User: The target is the Cro protein from Ruthgordonvirinae.

Target sequence: MQHGKPAILRVNQDAVRQGMKRKRIPNFDVLAERLSVSRATIYRTVTGSDTPNPAVLAGLHLWLGIPWTRLLVAEDPNVDTASERLAS

Starting binder: SSEGLQKLAEEVLARMEAPIEKYLAELARAVEGRSPGSTEEFRRIMRDFIRSIREIVREFMKRAPSPEARAILIQLFQIFSALAKIELEAAEEQ

Predicted structure:
Amino acid sequence: MQHGKPAILRVNQDAVRQGMKRKRIPNFDVLAERLSVSRATIYRTVTGSDTPNPAVLAGLHLWLGIPWTRLLVAEDPNVDTASERLAS
Amino acid sequence: SSEGLQKLAEEVLARMEAPIEKYLAELARAVEGRSPGSTEEFRRIMRDFIRSIREIVREFMKRAPSPEARAILIQLFQIFSALAKIELEAAEEQ
Repeated sequence: MQHGKPAILRVNQDAVRQGMKRKRIPNFDVLAERLSVSRATIYRTVTGSDTPNPAVLAGLHLWLGIPWTRLLVAEDPNVDTASERLAS
Repeated sequence: SSEGLQKLAEEVLARMEAPIEKYLAELARAVEGRSPGSTEEFRRIMRDFIRSIREIVREFMKRAPSPEARAILIQLFQIFSALAKIELEAAEEQ
């Protein structure tokens, strides 16, 4: 029974990587220094499935210039089955 | 798949942008102008921000078409409410 699994919000990794390129930040170590958080915190927030760390989100917005509307992506674990039927 | 939920999240975040920017600006000014510690000014700034975010989330909740949409809305409220709490704790330490 999978129709009850919650949708989740994750960090938009592509937006983060594009922002890092724009600001010439070469890796998560340098990003972590700019945001004054640990590298592990950056890694878990950007690549993990847990609720995004809000201090990191604010830092990403401020330092990388990522609009709030592009920082987060929504995932619906229940849609694949229904969406495939409707798309055909 | 997730296209409808993504559009919802983007719409809500677009609505939240002004309150978030106002909050960050007010917080920065308040930190500059005072010593660390619990104060009514920080509490007022945080309360006004959470109220603004709550009103936006409540508005979208009335029209939420699914449990998945409601989950996204709750997460947005939780994330940005936690932002206010973390910033207050940082200000109190310095």

Model: All structures and outcomes here come from prediction rather than measurement.

User: After the binder mutation E68H, does it bind the target more or less avidly?

Model: Apparently neither; predicted binding is about the same, so E68 stays. This helix 3 glutamate touches target A7 and hydrogen-bonds to target N78, but lies near the target's negatively charged D76. Histidine relieves that repulsion, meets target P6 and bonds to the A7 backbone. Losing the N78 bond and binder L5's contact with D76 may offset those gains.

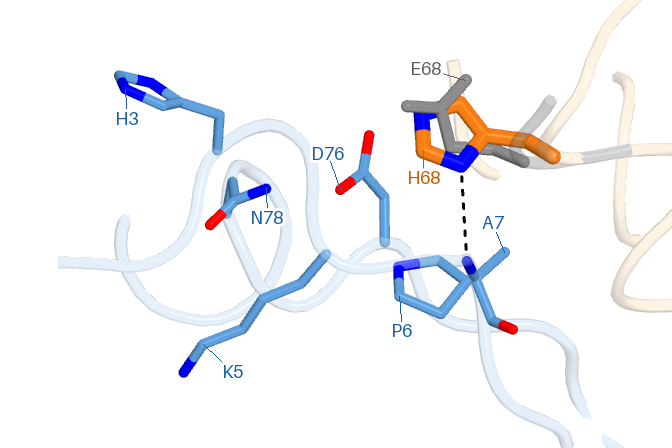
E68H near target P6, A7, D76 and N78, with the old side chain gray, the new one orange and target residues blue. Throughout, dashed lines are the polar contacts of just the one model drawn; the text follows the consensus of the predictions, so the two can differ.

User: Would the L83V variant bind more weakly than the starting design, or more strongly?

Model: More strongly, the prediction says, making it the best design so far. On helix 3, leucine rests against target P54, while valine also reaches W68. Binder I79, F80 and I86 gain target L57, L72 and A55, respectively, although I79 leaves target T51 and binder E21 loses its hydrogen bonds to target H61 and W68. The shorter side chain may let these hydrophobic surfaces fit more closely.

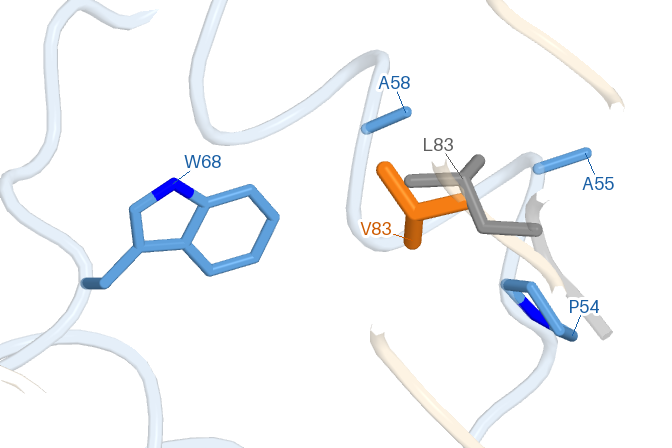
L83V beside target P54, A55, A58 and W68.

User: With V83 in place, is there any binding benefit from S2N?

Model: No predicted benefit and no harm, so S2 stays. At the start of helix 1, both polar side chains hydrogen-bond to the backbone of target D76. Asparagine also touches target E75, apparently to little effect.

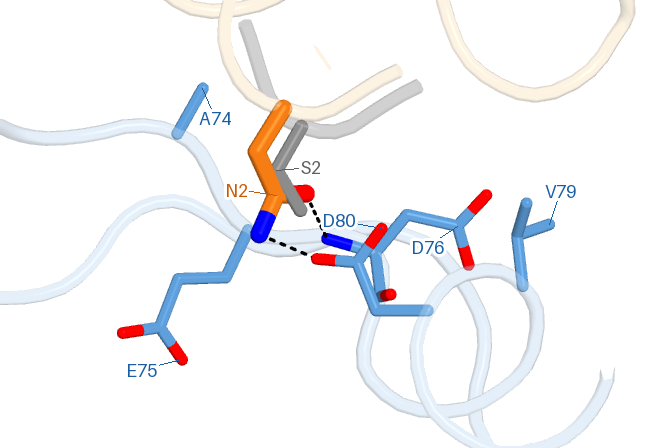
S2N near target E75, D76 and D80.

User: Does S1G make binding more or less avid?

Model: Neither, by the prediction, and it is not kept. The serine in the binder's terminal loop only grazes target D76, and glycine makes no lasting contact, so there seems little to lose.

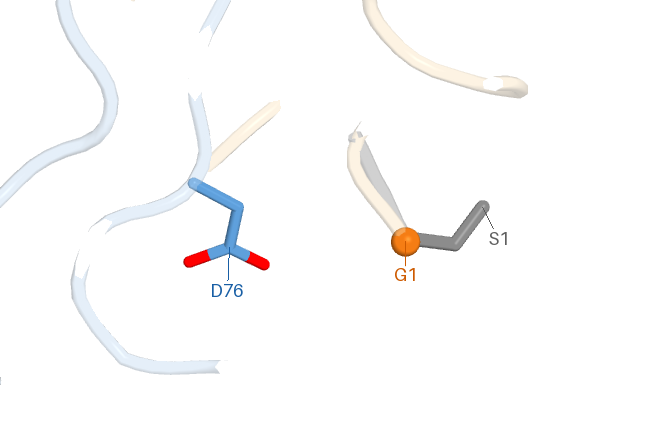
S1G alongside target D76.

User: Would Q6E, A9Q and E68L together bind more weakly or strongly than the best design so far?

Model: Far more weakly, as modelled, so they are dropped. No reliable bound arrangement emerges. On helix 1, Q6 normally bonds to the backbone of target L72 and A74, and glutamate lacks its hydrogen-bond donor. Glutamine might crowd the spot where binder A9 brushes target L9 and A74, while E68L removes a charge near target D76. Their effects cannot be separated.

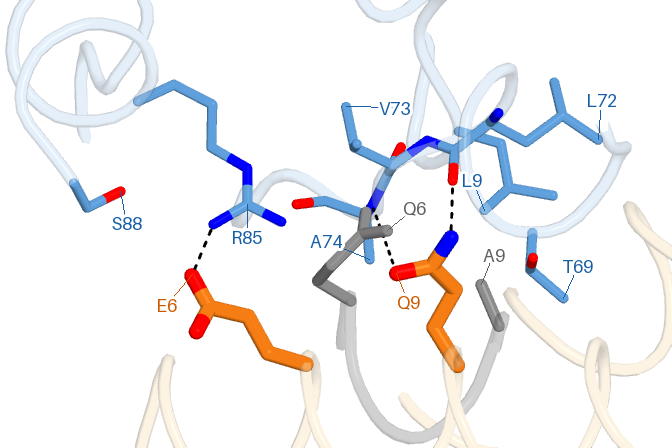
Q6E and A9Q near target L9, L72, V73 and A74.

User: Any binding benefit from L5K, E68K and I86R?

Model: None. The set is a large predicted liability and is discarded. The lysines give up binder L5's contact with target D76 and E68's with target A7, while arginine keeps target P54 but loses A55. Binder S2 and Q6 also lose bonds to the target backbone. Positive charge might seem suited to D76, yet neither lysine pairs with it.

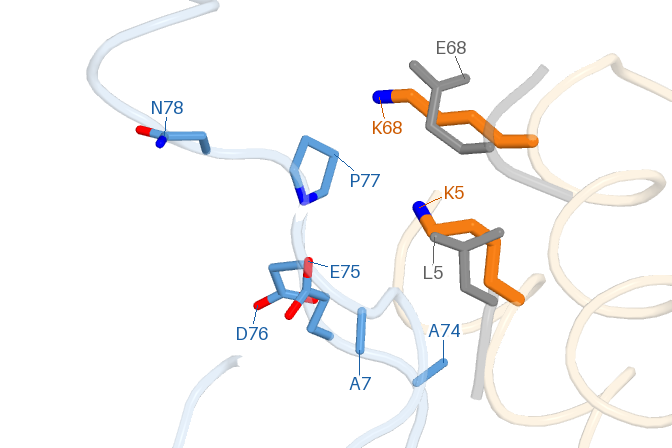
E68K and L5K near target A7, A74, D76 and P77.

User: After Q75I, is binding more or less avid?

Model: Less avid in the prediction, so Q75 stays. This helix 3 glutamine hydrogen-bonds to the backbone of target A7 and L9 while lying against I8 and L9. Isoleucine keeps only the L9 packing, and binder E68 and I72 lose target A7. That exposed backbone probably needs a polar partner.

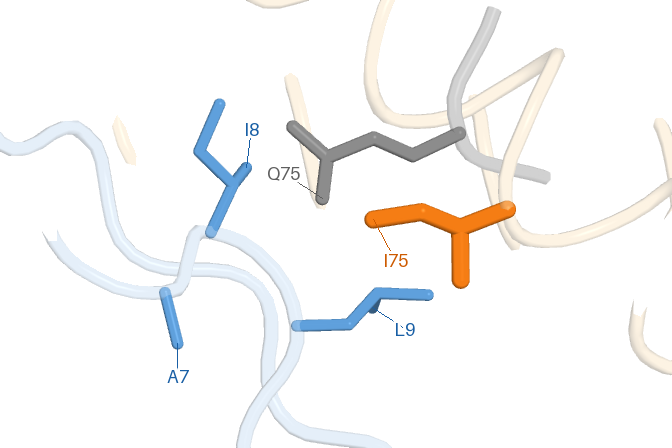
Q75I beside target A7, I8 and L9.

User: Would a variant with E68M, I72V and I86W be weaker or stronger?

Model: Weaker, as computed, and it is set aside. Binder I72 spans target A7, I8, L9 and A74, whereas valine reaches only A7. Methionine makes only glancing contacts, and tryptophan trades target P54 for A58 while keeping A55. The reduced reach at position 72 is a plausible cause, but it is not isolated.

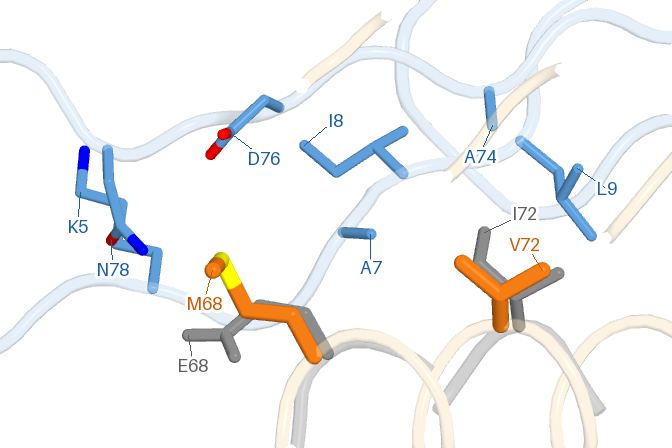
I72V and E68M near target A7, I8, L9, A74 and D76.

User: Does E87D bring any binding benefit?

Model: None; it carries a large predicted penalty, so E87 remains. This helix 3 glutamate only skims target A58, and the shorter aspartate has no stable contact. Binder Q75 loses target I8, and binder F80 loses target L72. Aspartate is less favorable in helices, but the contacts alone do not explain so large a drop.

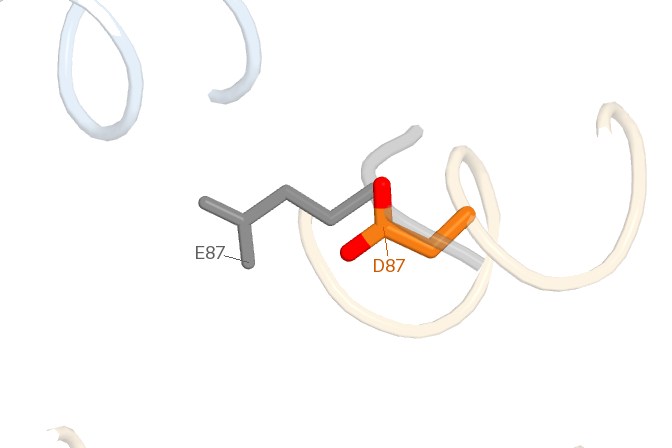
E87D, with the earlier binder superimposed on the new pose.

User: With E10L, L76K and I86L, does the binder hold on more or less avidly?

Model: Far less avidly, the prediction suggests, and none is kept. The variant finds no dependable placement. Binder L76 ordinarily sits against target L9, so lysine could bury a charge on a hydrophobic patch. However, binder E10, near target T69, and I86, on target P54 and A55, change too, leaving the cause uncertain.

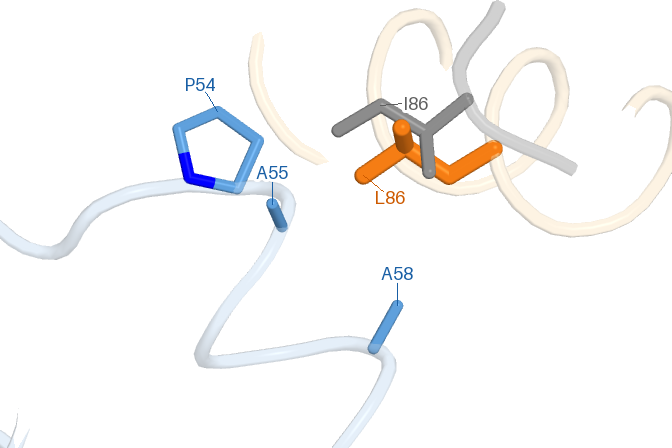
I86L near target P54, A55 and A58.

User: Would L5F, I72F and I79N weaken or strengthen binding?

Model: They are predicted to weaken it greatly and are dropped. The binder's position becomes uncertain, so only the old contacts offer clues. Phenylalanines may be too bulky where L5 meets target D76 and I72 meets the target's strands. Asparagine also puts a polar group where I79 covers the target's hydrophobic L9 and L57.

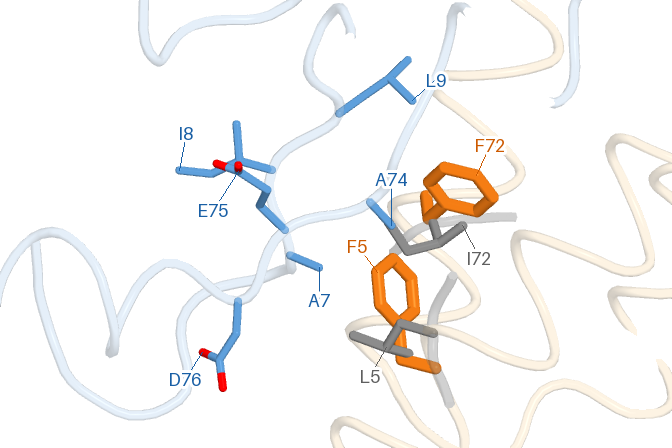
I72F and L5F near target A7, I8, L9, A74 and D76.

User: Any benefit from I72A alone?

Model: None. It is a predicted liability, so I72 stays. Packing across target A7, I8, L9 and A74 shrinks to a faint touch on L9, and binder S2, Q6 and Q75 lose hydrogen bonds to the target backbone. Alanine seems too small to fill this site.

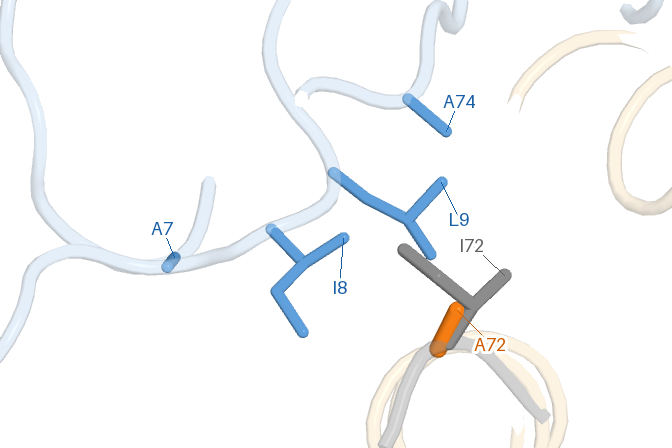
I72A facing target A7, I8, L9 and A74.

User: After A9G, does it bind more or less avidly?

Model: Much less avidly, as modelled, so binder A9 remains. Its methyl group lightly touches target L9 and A74, while glycine has no persistent contact. Binder S2 and Q6 lose their bonds to the backbone of target D76, L72 and A74. Glycine's flexibility may unsettle the part of helix 1 that positions them.

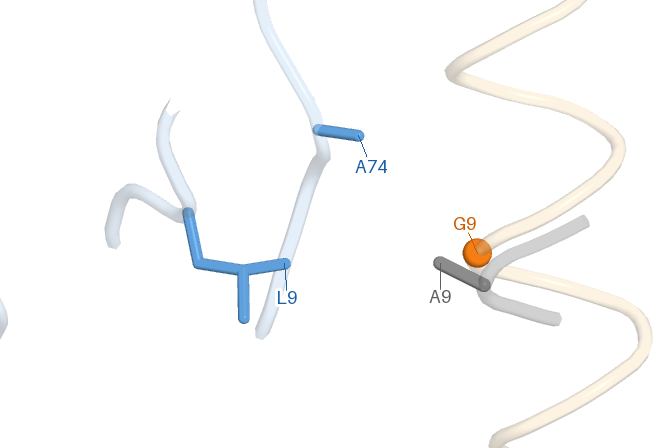
A9G near target L9 and A74.

User: Would A14F, I72R and F80Y give a weaker or stronger binder?

Model: A far weaker one, by prediction, so they are discarded. No trustworthy complex forms in the model. Arginine brings charge to I72's nonpolar site, tyrosine adds a hydroxyl where F80 meets target W68 and L72, and phenylalanine adds bulk near target T69. Any of these could contribute.

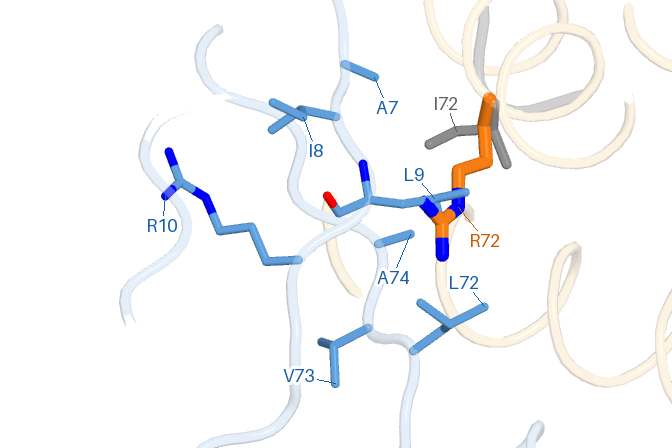
I72R near target A7, I8, L9 and A74, with the variant superimposed on the earlier design's pose.

User: Is there a binding benefit from I72L?

Model: No benefit and no harm are predicted, so isoleucine stays. Leucine loses target A7 but still covers I8, L9 and A74. Hydrogen bonds from binder Q6 to target L72 and binder Q75 to target A7 disappear, while the binder's S1 backbone gains one to target D76. Similar hydrophobic volume appears sufficient here.

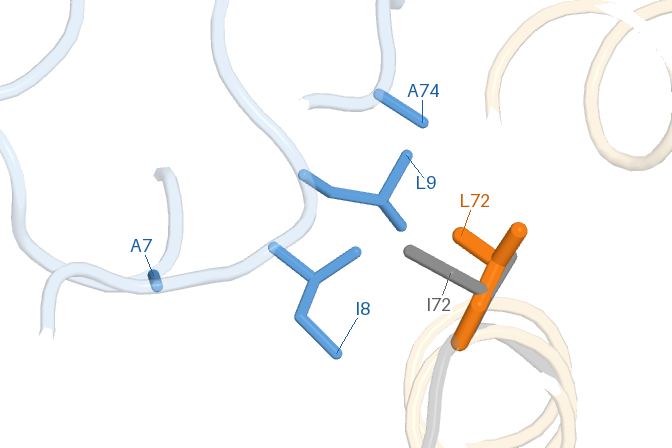
I72L beside target A7, I8, L9 and A74.

User: After I20F, A71Q and I86V, is binding more or less avid?

Model: More avid, the prediction indicates, and all three join V83 in the best design so far. On helix 1, I20 hardly reaches target W68, whereas phenylalanine lies against the rings of H61 and W68. On helix 3, glutamine replaces alanine's faint touch with packing on target P6 and a bond to the A7 backbone. Valine preserves contact with target P54 and A55, though binder F80 loses target L72. The new aromatic and polar contacts may both help, but no mutation is tested alone.

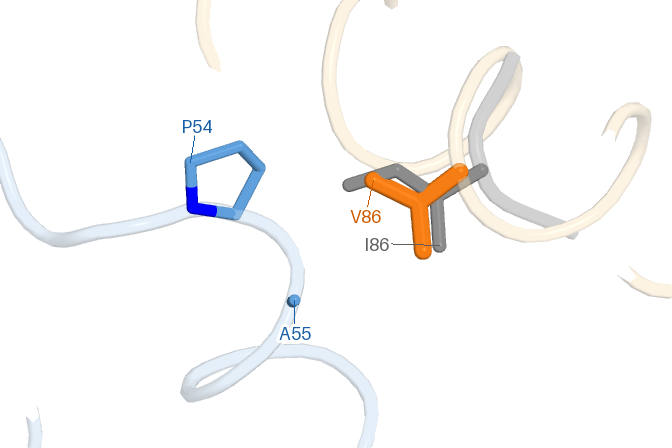
I86V beside target P54 and A55.

User: Would adding F20Y, I79V and F80L make that design weaker or stronger?

Model: Probably neither; predicted binding is roughly equal, so they are not adopted. Tyrosine retains target H61 and W68, and leucine retains W68. Valine loosens position 79's hold on target L9 and L57, perhaps balanced by binder V83 gaining target L57 and A58, and binder E87 gaining A58.

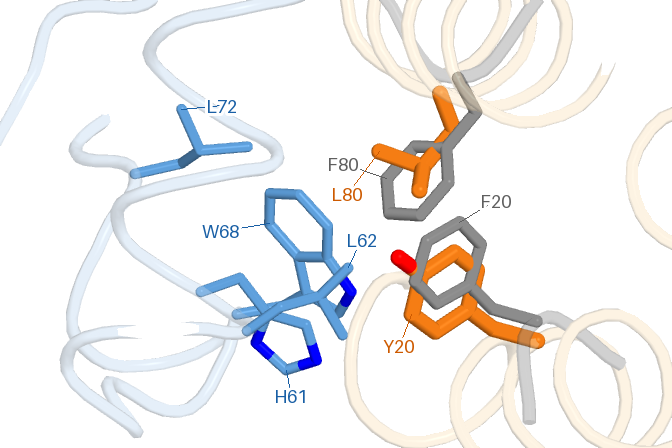
F20Y and F80L near target H61, L62, W68 and L72.

User: Any binding benefit from A14E, A28D and F80M?

Model: Neither benefit nor harm is expected, so the best design so far stands. Binder position 14 still only grazes target T69, and position 28 stays off the interface, which may explain why they accept charge. Methionine meets target W68 as phenylalanine does, while binder V83 gains target L57 and A58, and binder E87 gains target L62.

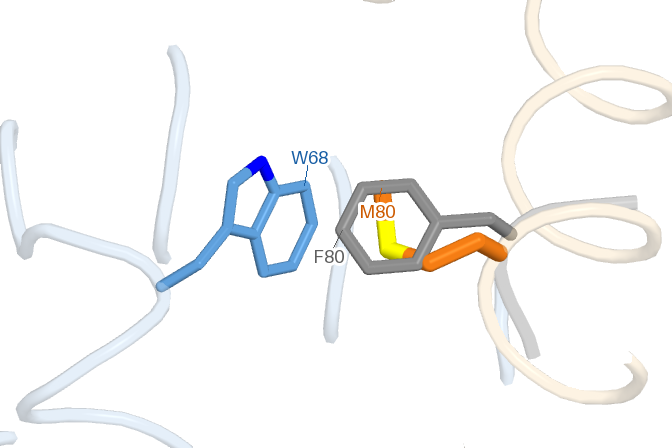
F80M beside target W68.

User: After Q71R, V83A and E87K, does it bind more or less avidly?

Model: Far less avidly, as computed, so they are dropped. Arginine keeps target P6 but loses the A7 backbone bond, alanine exchanges target P54 for A58 while keeping W68, and lysine settles against target L62. Binder F20, I72 and V86 also lose target H61, A74 and P54, respectively. The losses span the interface and cannot be assigned to one mutation.

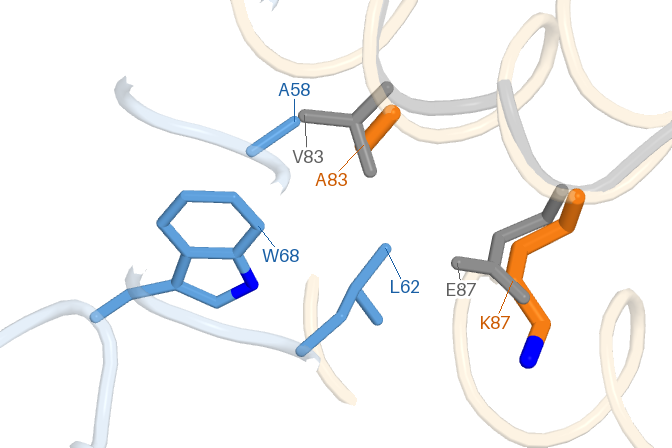
V83A and E87K near target A58, L62 and W68, with the earlier binder superimposed on the new pose.

User: Which design is best overall?

Model: The one carrying I20F, A71Q, L83V and I86V. Its predicted binding is far better than the starting design's, and its interface is modelled with confidence.

Final sequence: SSEGLQKLAEEVLARMEAPFEKYLAELARAVEGRSPGSTEEFRRIMRDFIRSIREIVREFMKRAPSPEARQILIQLFQIFSAVAKVELEAAEEQ

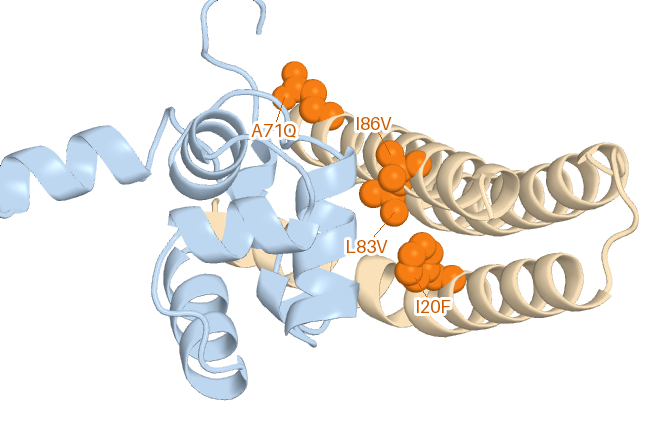
The whole final complex, with the target pale blue, the binder pale orange and side chains that differ from the start as orange spheres.

User: What does this target want from a binder?

Model: The predictions favor hydrophobic packing from helices 1 and 3, together with hydrogen bonds to the target backbone. Binder S2 and Q6 bond to target D76 and A74, while binder Q71 and Q75 bond along target A7 to L9. These sites suit polar side chains that can donate hydrogen bonds.

For packing, binder position 72 favors isoleucine or leucine against the target's strands, with nonpolar L76 and I79 covering target L9. Binder L13, an aromatic residue at 20 and a hydrophobic one at 80 gather around target W68, with leucine and methionine tolerated at 80 in the combinations tried. Beside target P54, binder position 83 favors valine over leucine, and 86 accommodates valine or isoleucine.

The predictions argue against alanine at binder position 72, isoleucine at 75 and, less certainly because those trials combine mutations, charge in the hydrophobic patches. They also favor keeping binder A9 and E87, where glycine and aspartate, respectively, are very costly despite how lightly those positions touch the target.